Side-chain replacements in a minibinder against a HigA family antidote protein

The starting design was an 85-residue minibinder, modelled with one strand lying along the N-terminal segment of its target, a bacterial addiction module antidote protein of the HigA family.

Target sequence: MAKLLKNPHPGEILQEEFLEPLGLSQNALAQAIGVPANRINEIIRGRRGITADTDLRLARFFALSEGYWLRLQNVYDMMEARREVGKAIGKIKPFSASGSAADPPSAPAGRRLYA

Starting design: MYEFEVELEEGVFRLEADEENFTLIIAEIKGKELTEELVKKIAKKAKEKLLKEFKKGFKKDPPFLVVQDEKGNAYVINIKEVKED

Predicted complex (target, then binder):
């Protein structure tokens, strides 16, 4: 059965989807990737984010794509930021070129949205 | 980025996935309540569509679906483990 995680920090994913199924301890992981055990512990407890340095080490060890953990961290960071600053962001006016009153979202379909 | 839609009774939902591995798939919900039931429905349709239309199995990376709203709520699910009907 697929496990549904609500608002997970990447450390919860590391624990639930990697360490537990593999029977791998935090200390063993820390030793294998050459970082202090306290770093792994703090990540799993949600007290520390995953940085590029840690992503590269975890990606190598678990044979994942580089950036795998950074993408999960980015999801978490955006979620937290939306909760904290969402009202302030709503007050920011989108930039528009001076004198251009007619550049609404009449642009062609979504392919431009991902340039 | 790879964009596709899934159609449910609740509406049409637009999803974005990386093109090479489908390792992270993101859906944003607007104007609807973000619930576990909706997330599971989206996940089932997304898995079905990805497997049928692209004839690819999921790679080594666990593919995660993120369903998020405009308020900072999100659910994350390993879409590979979602059971198809």
């Amino acid at each position: 059965m697929a496990k549904l995680l609500k608002n997970p920090h990447p450390g919860e994913i590391l624990q639930e989807e990697f360490l537990e199924p593999l029977g791998l301890s935090q200390n063993a992981l820390a030793q294998a990737i050459g970082v202090p055990a306290n770093r792994i512990n703090e990540i799993i407890r949600g007290r520390r984010g995953i940085t590029a340095d840690t992503d590269l080490r975890l990606a190598r060890f678990f044979a994942l794509s580089e950036g795998y953990w950074l993408r999960l961290q980015n999801v978490y960071d955006m979620m937290e930021a939306r909760r904290e600053v969402g009202k302030a962001i709503g007050k920011i006016k989108p930039f528009s070129a001076s004198g251009s009153a007619a550049d609404p979202p009449s642009a062609p379909a979504g392919r431009r949205l991902y340039a | 980025m790879y964009e596709f839609e899934v159609e449910l009774e609740e509406g049409v939902f637009r999803l974005e996935a990386d093109e090479e591995n489908f390792t992270l798939i993101i859906a944003e919900i607007k104007g609807k309540e973000l619930t576990e039931e909706l997330v599971k429905k989206i996940a089932k349709k997304a898995k079905e569509k990805l497997l049928k239309e692209f004839k690819k199995g999921f790679k080594k990376d666990p593919p995660f679906l993120v369903v998020q709203d405009e308020k900072g709520n999100a659910y994350v699910i390993n879409i590979k483990e979602v059971k198809e009907d």

Ala74 and Val76 in the binder's fifth strand made backbone hydrogen bonds with target Asn7 and Leu5, while the binder's first helix and Tyr75 gathered around target Leu4. Binder residues 61 to 64 met a helical surface that included target Phe18 and Tyr68. All structures and binding effects here are predictions, and experiments might show otherwise. Each round was built on the best design so far, called the reference.

The first round put serine in place of Thr23, a binder loop residue hydrogen-bonded to target Arg71. The design ranked higher and became the reference. Serine kept the bond and also settled against target Tyr68, so losing the methyl group may have eased the fit while preserving the hydroxyl.

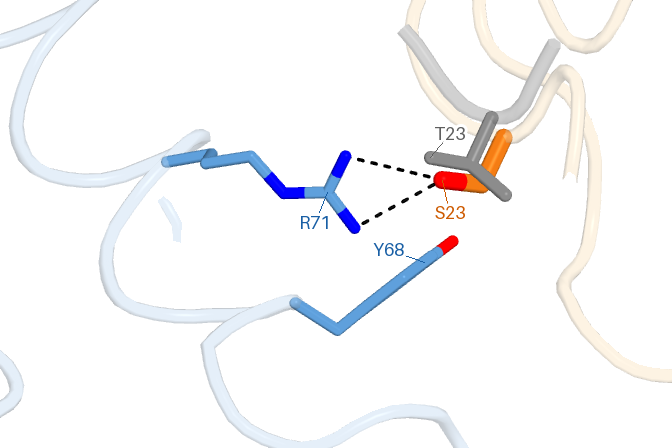
Serine in place of Thr23, with the old side chain gray, the new one orange, and target Tyr68 and Arg71 blue. In every panel, a dashed line is a polar contact in that particular model; a bond that most other predictions lack is treated as absent in the text.

Next came alanine in place of Tyr75, whose ring lay against target Leu4 and Lys6. The calculation strongly disfavored it and could not place the binder reliably. The ring probably supports the target's N-terminal segment over an area that a methyl group cannot cover.

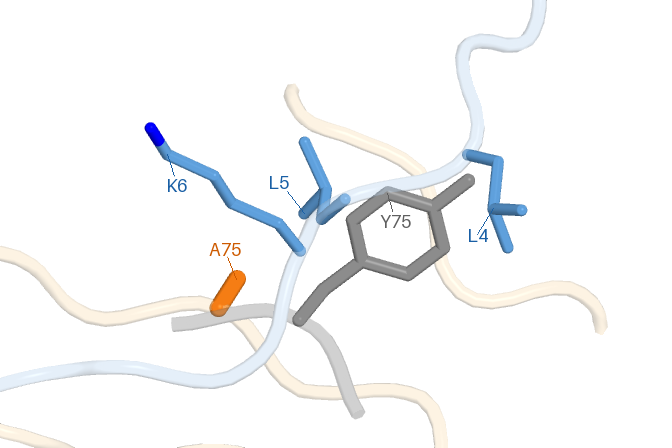
Alanine in place of Tyr75, beside target Leu4, Leu5 and Lys6.

The third round combined leucine in place of Asp61, leucine in place of Phe64 and lysine in place of Gln68. The loop aspartate had hydrogen-bonded to target Ser65 and touched Tyr68. On the fourth strand, the phenylalanine had met target Ile13, Glu17 and Tyr68, while the glutamine had no regular partner. The modelled interface improved greatly, and all three were carried forward.

Binder Leu61 now reached target Phe18, Leu22 and Phe62, Leu64 rested on target Glu17, and Lys68 lay against target Met79. Binder Leu24 also gained target Tyr68 and Leu72, although Ser23 lost its hydrogen bond. Offering leucine to a nonpolar patch plausibly helped, but the three contributions cannot be separated.

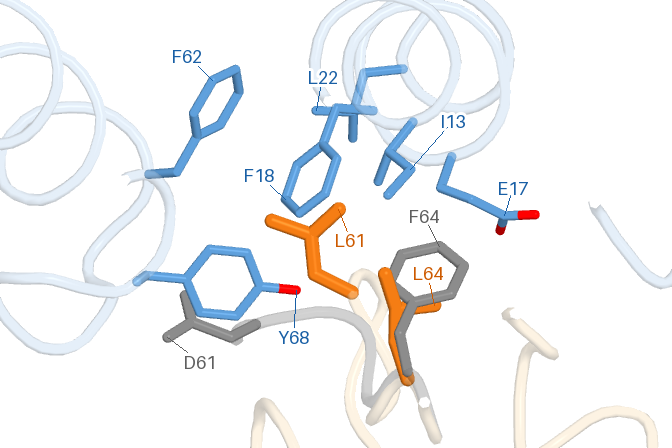
Leucines in place of Asp61 and Phe64, with the old binder laid onto the new pose, near target Glu17, Phe18, Leu22 and Phe62.

The fourth round tried methionine in place of Asn21, asparagine in place of Ile26 and tyrosine in place of Leu64. The first two had only grazed the target, near its Leu64 and Arg71 respectively, while the binder's Leu64 touched target Glu17. This variant ranked far lower, and no dependable binding arrangement emerged. Crowding by tyrosine or the loss of a nonpolar strand residue could be responsible.

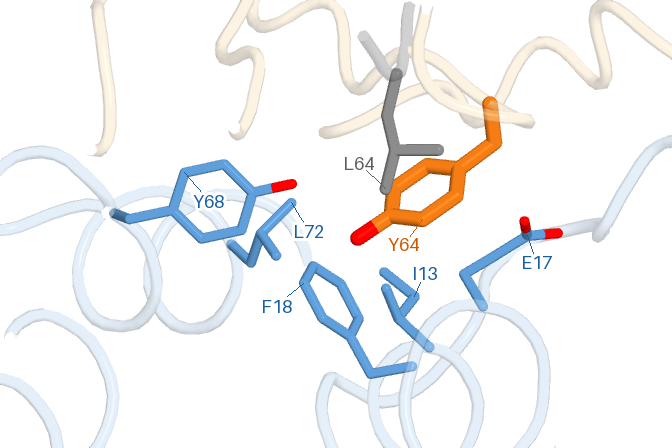
Tyrosine in place of Leu64, laid onto the reference pose near target Ile13, Glu17, Phe18 and Tyr68.

The fifth round introduced methionine in place of Glu36, isoleucine in place of Pro63 and tyrosine in place of Ala74. The helix glutamate had touched target Leu4, the loop proline had no steady contact, and the alanine held target Asn7 through its backbone. The modelled interaction got stronger, making this the new reference.

Binder Tyr74 kept the backbone bonds, spread against target Asn7, Pro8, Val75, Tyr76 and Met79, and hydrogen-bonded to the backbone of that proline. Binder Met36 still touched target Leu4, and Ile63 found no partner. A ring bridging the target's N-terminal segment and a helix is the likeliest explanation, though it was not tested alone.

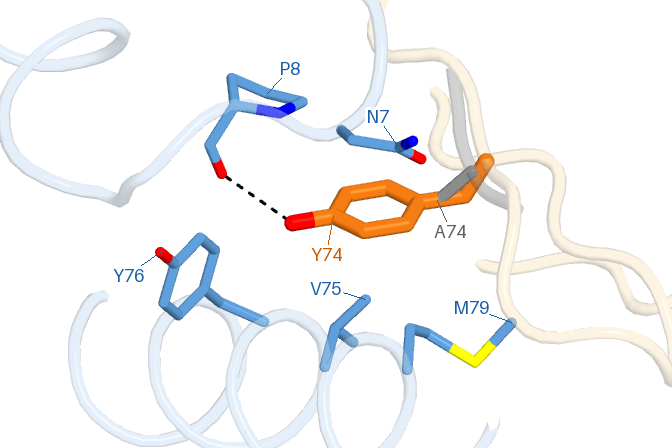
Tyrosine in place of Ala74, among target Asn7, Pro8, Val75, Tyr76 and Met79.

The sixth round changed the fifth strand, with lysine in place of Asn73, valine in place of Tyr75 and leucine in place of Asn78. These had, in order, hydrogen-bonded to target Asn7, covered target Leu4 and Lys6, and brushed target Lys3 and Glu17. The combination was expected to reduce affinity sharply. The binder's position became uncertain, echoing the earlier removal of its Tyr75 ring.

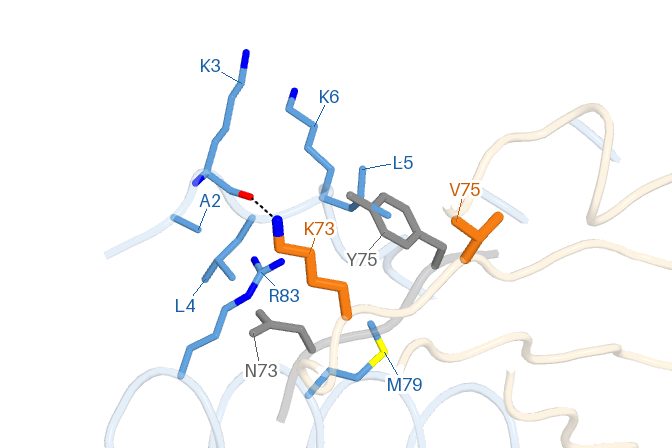
Lysine in place of Asn73 and valine in place of Tyr75, near target Leu4, Lys6 and Arg83.

The seventh round brought isoleucine in place of Glu28, isoleucine in place of Lys71 and glutamate in place of Val82. Binder Glu28, on the third strand, had no steady contact; in the loops, Lys71 skimmed target Arg82 and Arg83, and Val82 skimmed target Ala2. The modelled interface deteriorated badly. The binder shifted, its Ile71 meeting target Ala2 and its helix leaving target Leu4, which may have been the costly part.

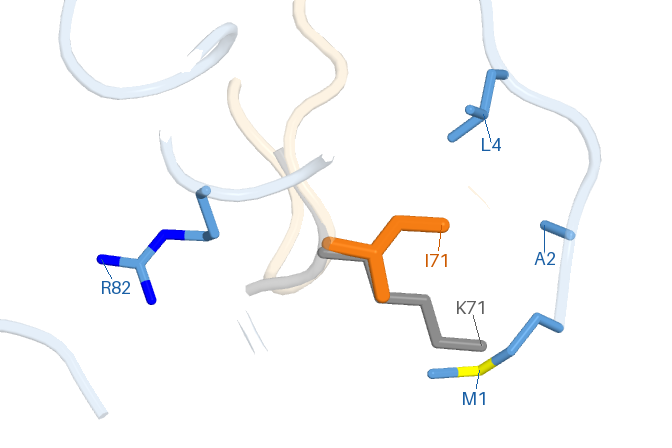
Isoleucine in place of Lys71, with target Met1, Ala2, Leu4 and Arg82.

The eighth round used phenylalanine in place of Leu64, alanine in place of Tyr75 and tyrosine in place of Ile77. The old residues had touched, respectively, the target's Glu17, its Leu4 and Lys6, and its Ala2 and Leu4. The design ranked much lower. In a shifted pose, binder Phe64 reached target Ile13, Glu17 and Phe18, but positions 75 and 77 lost their hold. The new packing apparently could not compensate for a loosened N-terminal segment.

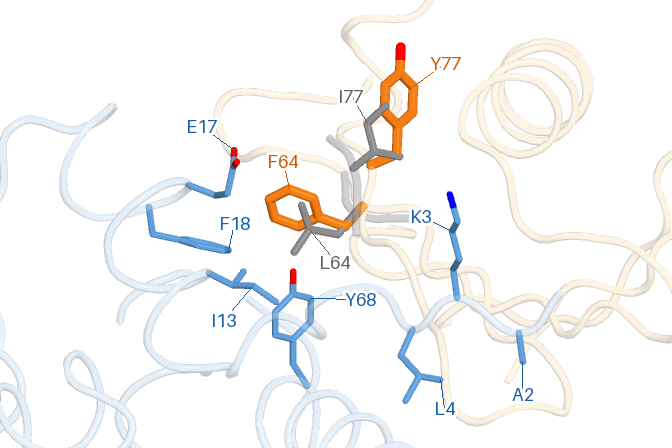
Phenylalanine in place of Leu64 and tyrosine in place of Ile77, with target Ala2, Leu4, Ile13, Glu17 and Phe18.

The ninth round tested phenylalanine in place of Leu24, a third-strand residue nestled against target Tyr68, Arg71 and Leu72. The calculation disfavored it. The ring had the same partners, while binder Lys68 lost target Met79 and Gly72 lost its backbone bond to target Arg83. The extra bulk may have nudged the binder away elsewhere.

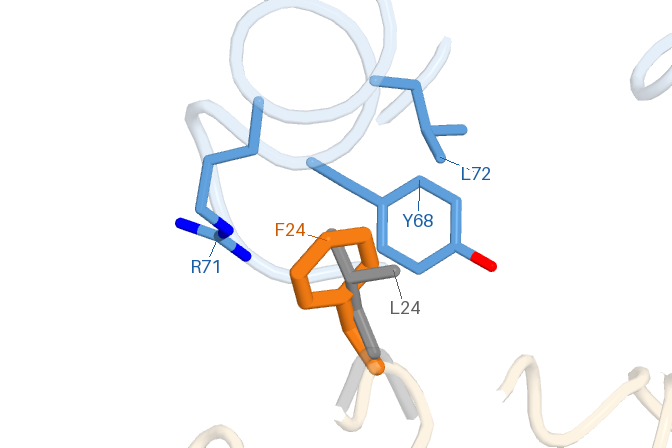
Phenylalanine in place of Leu24, beside target Tyr68, Arg71 and Leu72.

The tenth round put alanine in place of Asp18, proline in place of Leu64 and tyrosine in place of Lys71. The loop aspartate had lightly touched target Ser65 and Arg71, the leucine rested on target Glu17, and the lysine grazed target Arg82 and Arg83. The variant ranked far lower and had no trustworthy placement. Proline lacks an amide hydrogen and restricts the backbone, so it may have disturbed the fourth strand.

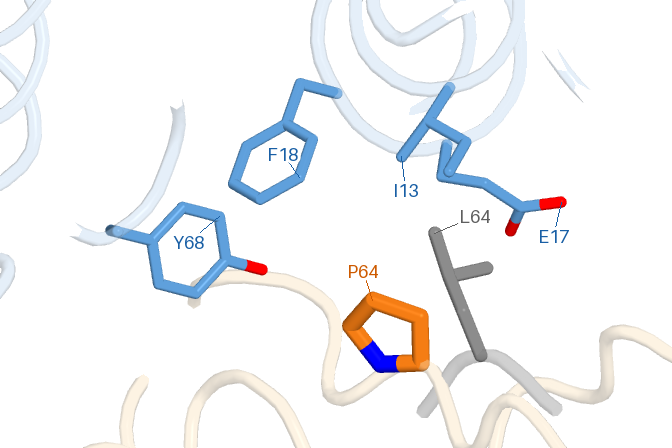
Proline in place of Leu64, near target Ile13, Glu17, Phe18 and Tyr68.

In the eleventh round the binder received phenylalanine in place of Glu28, isoleucine in place of Val39 and leucine in place of Lys71. Only the helix valine had a firm contact, with target Leu4. The modelled interaction got weaker. Binder Ile39 still met that leucine, but neighboring Lys40 no longer did, suggesting little spare room there, though the other replacements may have contributed.

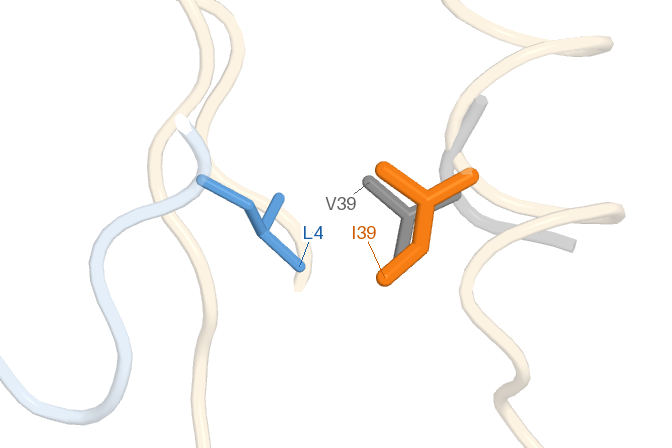
Isoleucine in place of Val39, beside target Leu4.

The twelfth round combined glutamate in place of Pro62, aspartate in place of Asn73 and alanine in place of Ile77. The loop proline had lain on target Glu17 and Phe18, the asparagine bonded to target Asn7, and the isoleucine covered target Ala2 and Leu4. The calculation heavily disfavored the set and left the pose unresolved. Lost nonpolar packing and a new negative charge near target Glu17 are both plausible causes.

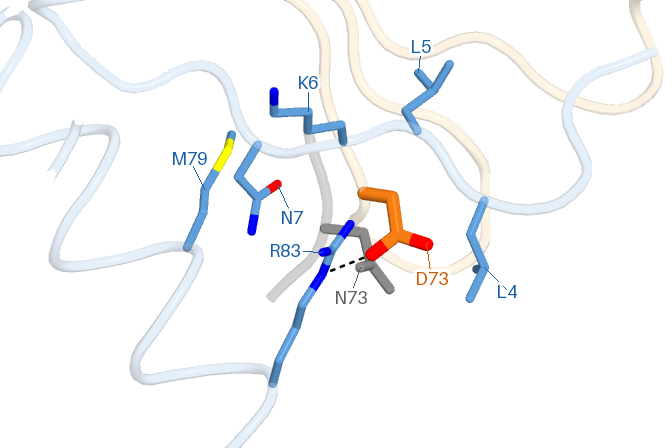
Aspartate in place of Asn73, near target Lys6, Asn7 and Arg83.

The thirteenth round placed lysine in place of Gly72, glutamate in place of Asn73 and leucine in place of Tyr74. The first two had hydrogen-bonded to target Arg83 and Asn7, and the tyrosine bridged target Pro8 and the nearby helix. A large reduction in affinity was expected. Binder Glu73 formed salt bridges with target Lys6 and Arg83, but Leu74 lacked the contact with target Tyr76 and the bond to target Pro8. Surface salt bridges often gain little in water, and these may not have repaid the loss of the ring.

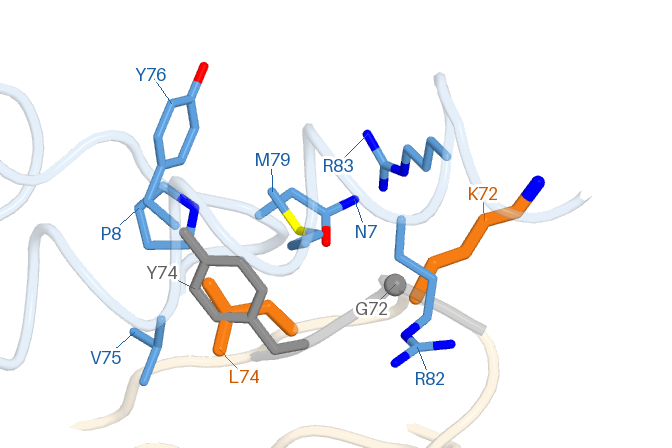
Leucine in place of Tyr74 and lysine in place of Gly72, with target Pro8, Tyr76, Met79 and Arg83.

The fourteenth round tried methionine in place of Leu61, asparagine in place of Pro62 and tryptophan in place of Asn73. The two loop residues had together covered target Glu17, Phe18 and Phe62, and the asparagine bonded to target Asn7. The modelled interface deteriorated markedly. The binder moved: its Trp73 reached target Arg82 and Asn62 kept target Glu17, but Met61 had no steady partner. Uncovering the aromatic patch probably hurt, as may the loss of backbone pairing between binder Tyr74 and target Asn7.

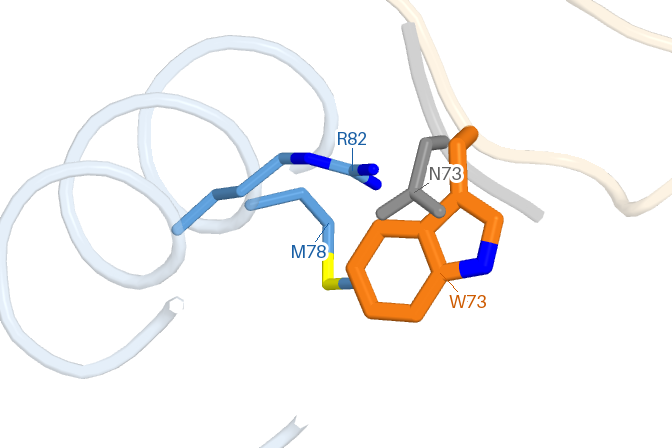
Tryptophan in place of Asn73, with the old binder laid onto the new pose, near target Met78 and Arg82.

The fifteenth round introduced tyrosine in place of Ser23, asparagine in place of Lys71 and tyrosine in place of Glu81, all in loops. The serine had brushed target Leu64 and Tyr68, and the lysine target Arg82 and Arg83; the glutamate touched target Ala2 and sat near the like-charged target Glu17. This design ranked lower. Binder Tyr23 packed more fully on the serine's partners, but Tyr81 made no steady contact, and Val39 and Lys40 left target Leu4. Those losses may have outweighed the added packing and the relief of repulsion.

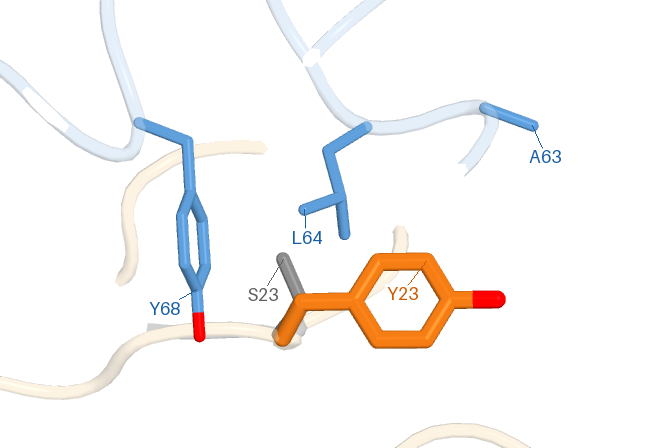
Tyrosine in place of Ser23, beside target Ala63, Leu64 and Tyr68.

The sixteenth round used tyrosine in place of Leu24, tyrosine in place of Pro62 and histidine in place of Tyr74. The leucine had met target Tyr68, Arg71 and Leu72, the proline target Glu17 and Phe18, and the tyrosine the site around target Pro8. The result ranked far below the reference, with no convincing pose. Two positions may have been overfilled while the smaller, more polar histidine underfilled the third.

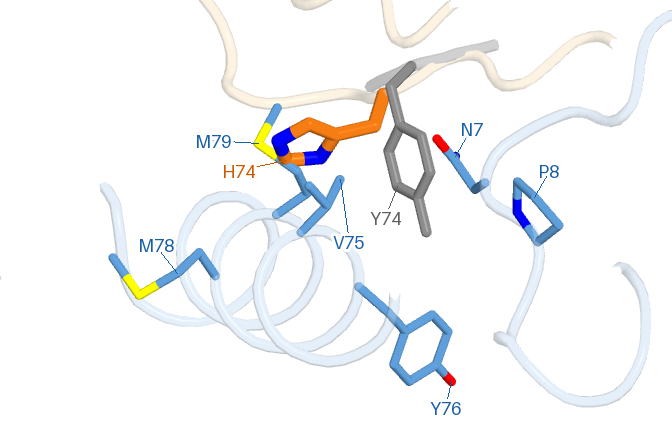
Histidine in place of Tyr74, laid onto the reference pose among target Asn7, Pro8, Val75, Tyr76 and Met79.

The seventeenth round brought tyrosine in place of Lys40, lysine in place of Leu64 and asparagine in place of Tyr74, changing residues that touched target Leu4, Glu17 and the Pro8 site respectively. The calculation strongly disfavored the variant. No reliable complex emerged, so contacts cannot identify the cause, though losing the ring at binder position 74 is a reasonable suspect.

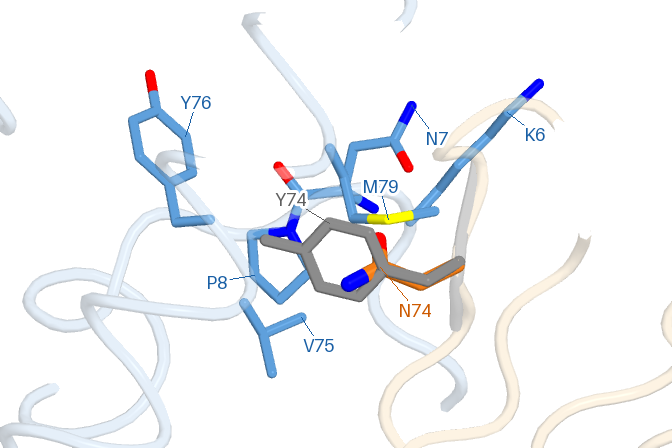
Asparagine in place of Tyr74, laid onto the reference pose near target Asn7, Pro8, Tyr76 and Met79.

The best design overall was the one from the fifth round, which ranked far higher than the start and had a confidently predicted interface. Its replacements were Ser23, Met36, Leu61, Ile63, Leu64, Lys68 and Tyr74.

Final design: MYEFEVELEEGVFRLEADEENFSLIIAEIKGKELTMELVKKIAKKAKEKLLKEFKKGFKKLPILLVVKDEKGNYYVINIKEVKED

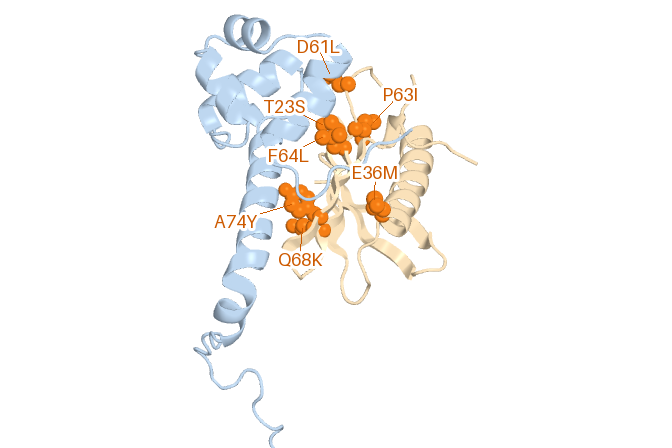
The whole final complex, with the target pale blue, the binder pale orange and side chains that differ from the start as orange spheres.

The predictions favor a binder that pairs its backbone with target Leu5 and Asn7 and surrounds that pairing with side-chain packing. On the binder, this means tyrosine at 74 to bridge target Pro8 and the adjacent helix, tyrosine at 75 over target Leu4 and Lys6, and Ile77 with helix positions 36, 39 and 40 closing around the same leucine. The evidence is most direct for Tyr75, which was replaced on its own.

Against the target's helices, the predictions favor moderately sized nonpolar residues: binder Leu61 and Pro62 at target Phe18, Leu64 beside target Glu17, and Leu24 against target Tyr68, Arg71 and Leu72, with a small serine at 23. They disfavor an aromatic ring at binder position 24 and, on evidence from combined replacements, smaller residues at 74, proline in the fourth strand and giving up Pro62. New packing or salt bridges elsewhere are best avoided when they cost the hold on the target's N-terminal segment.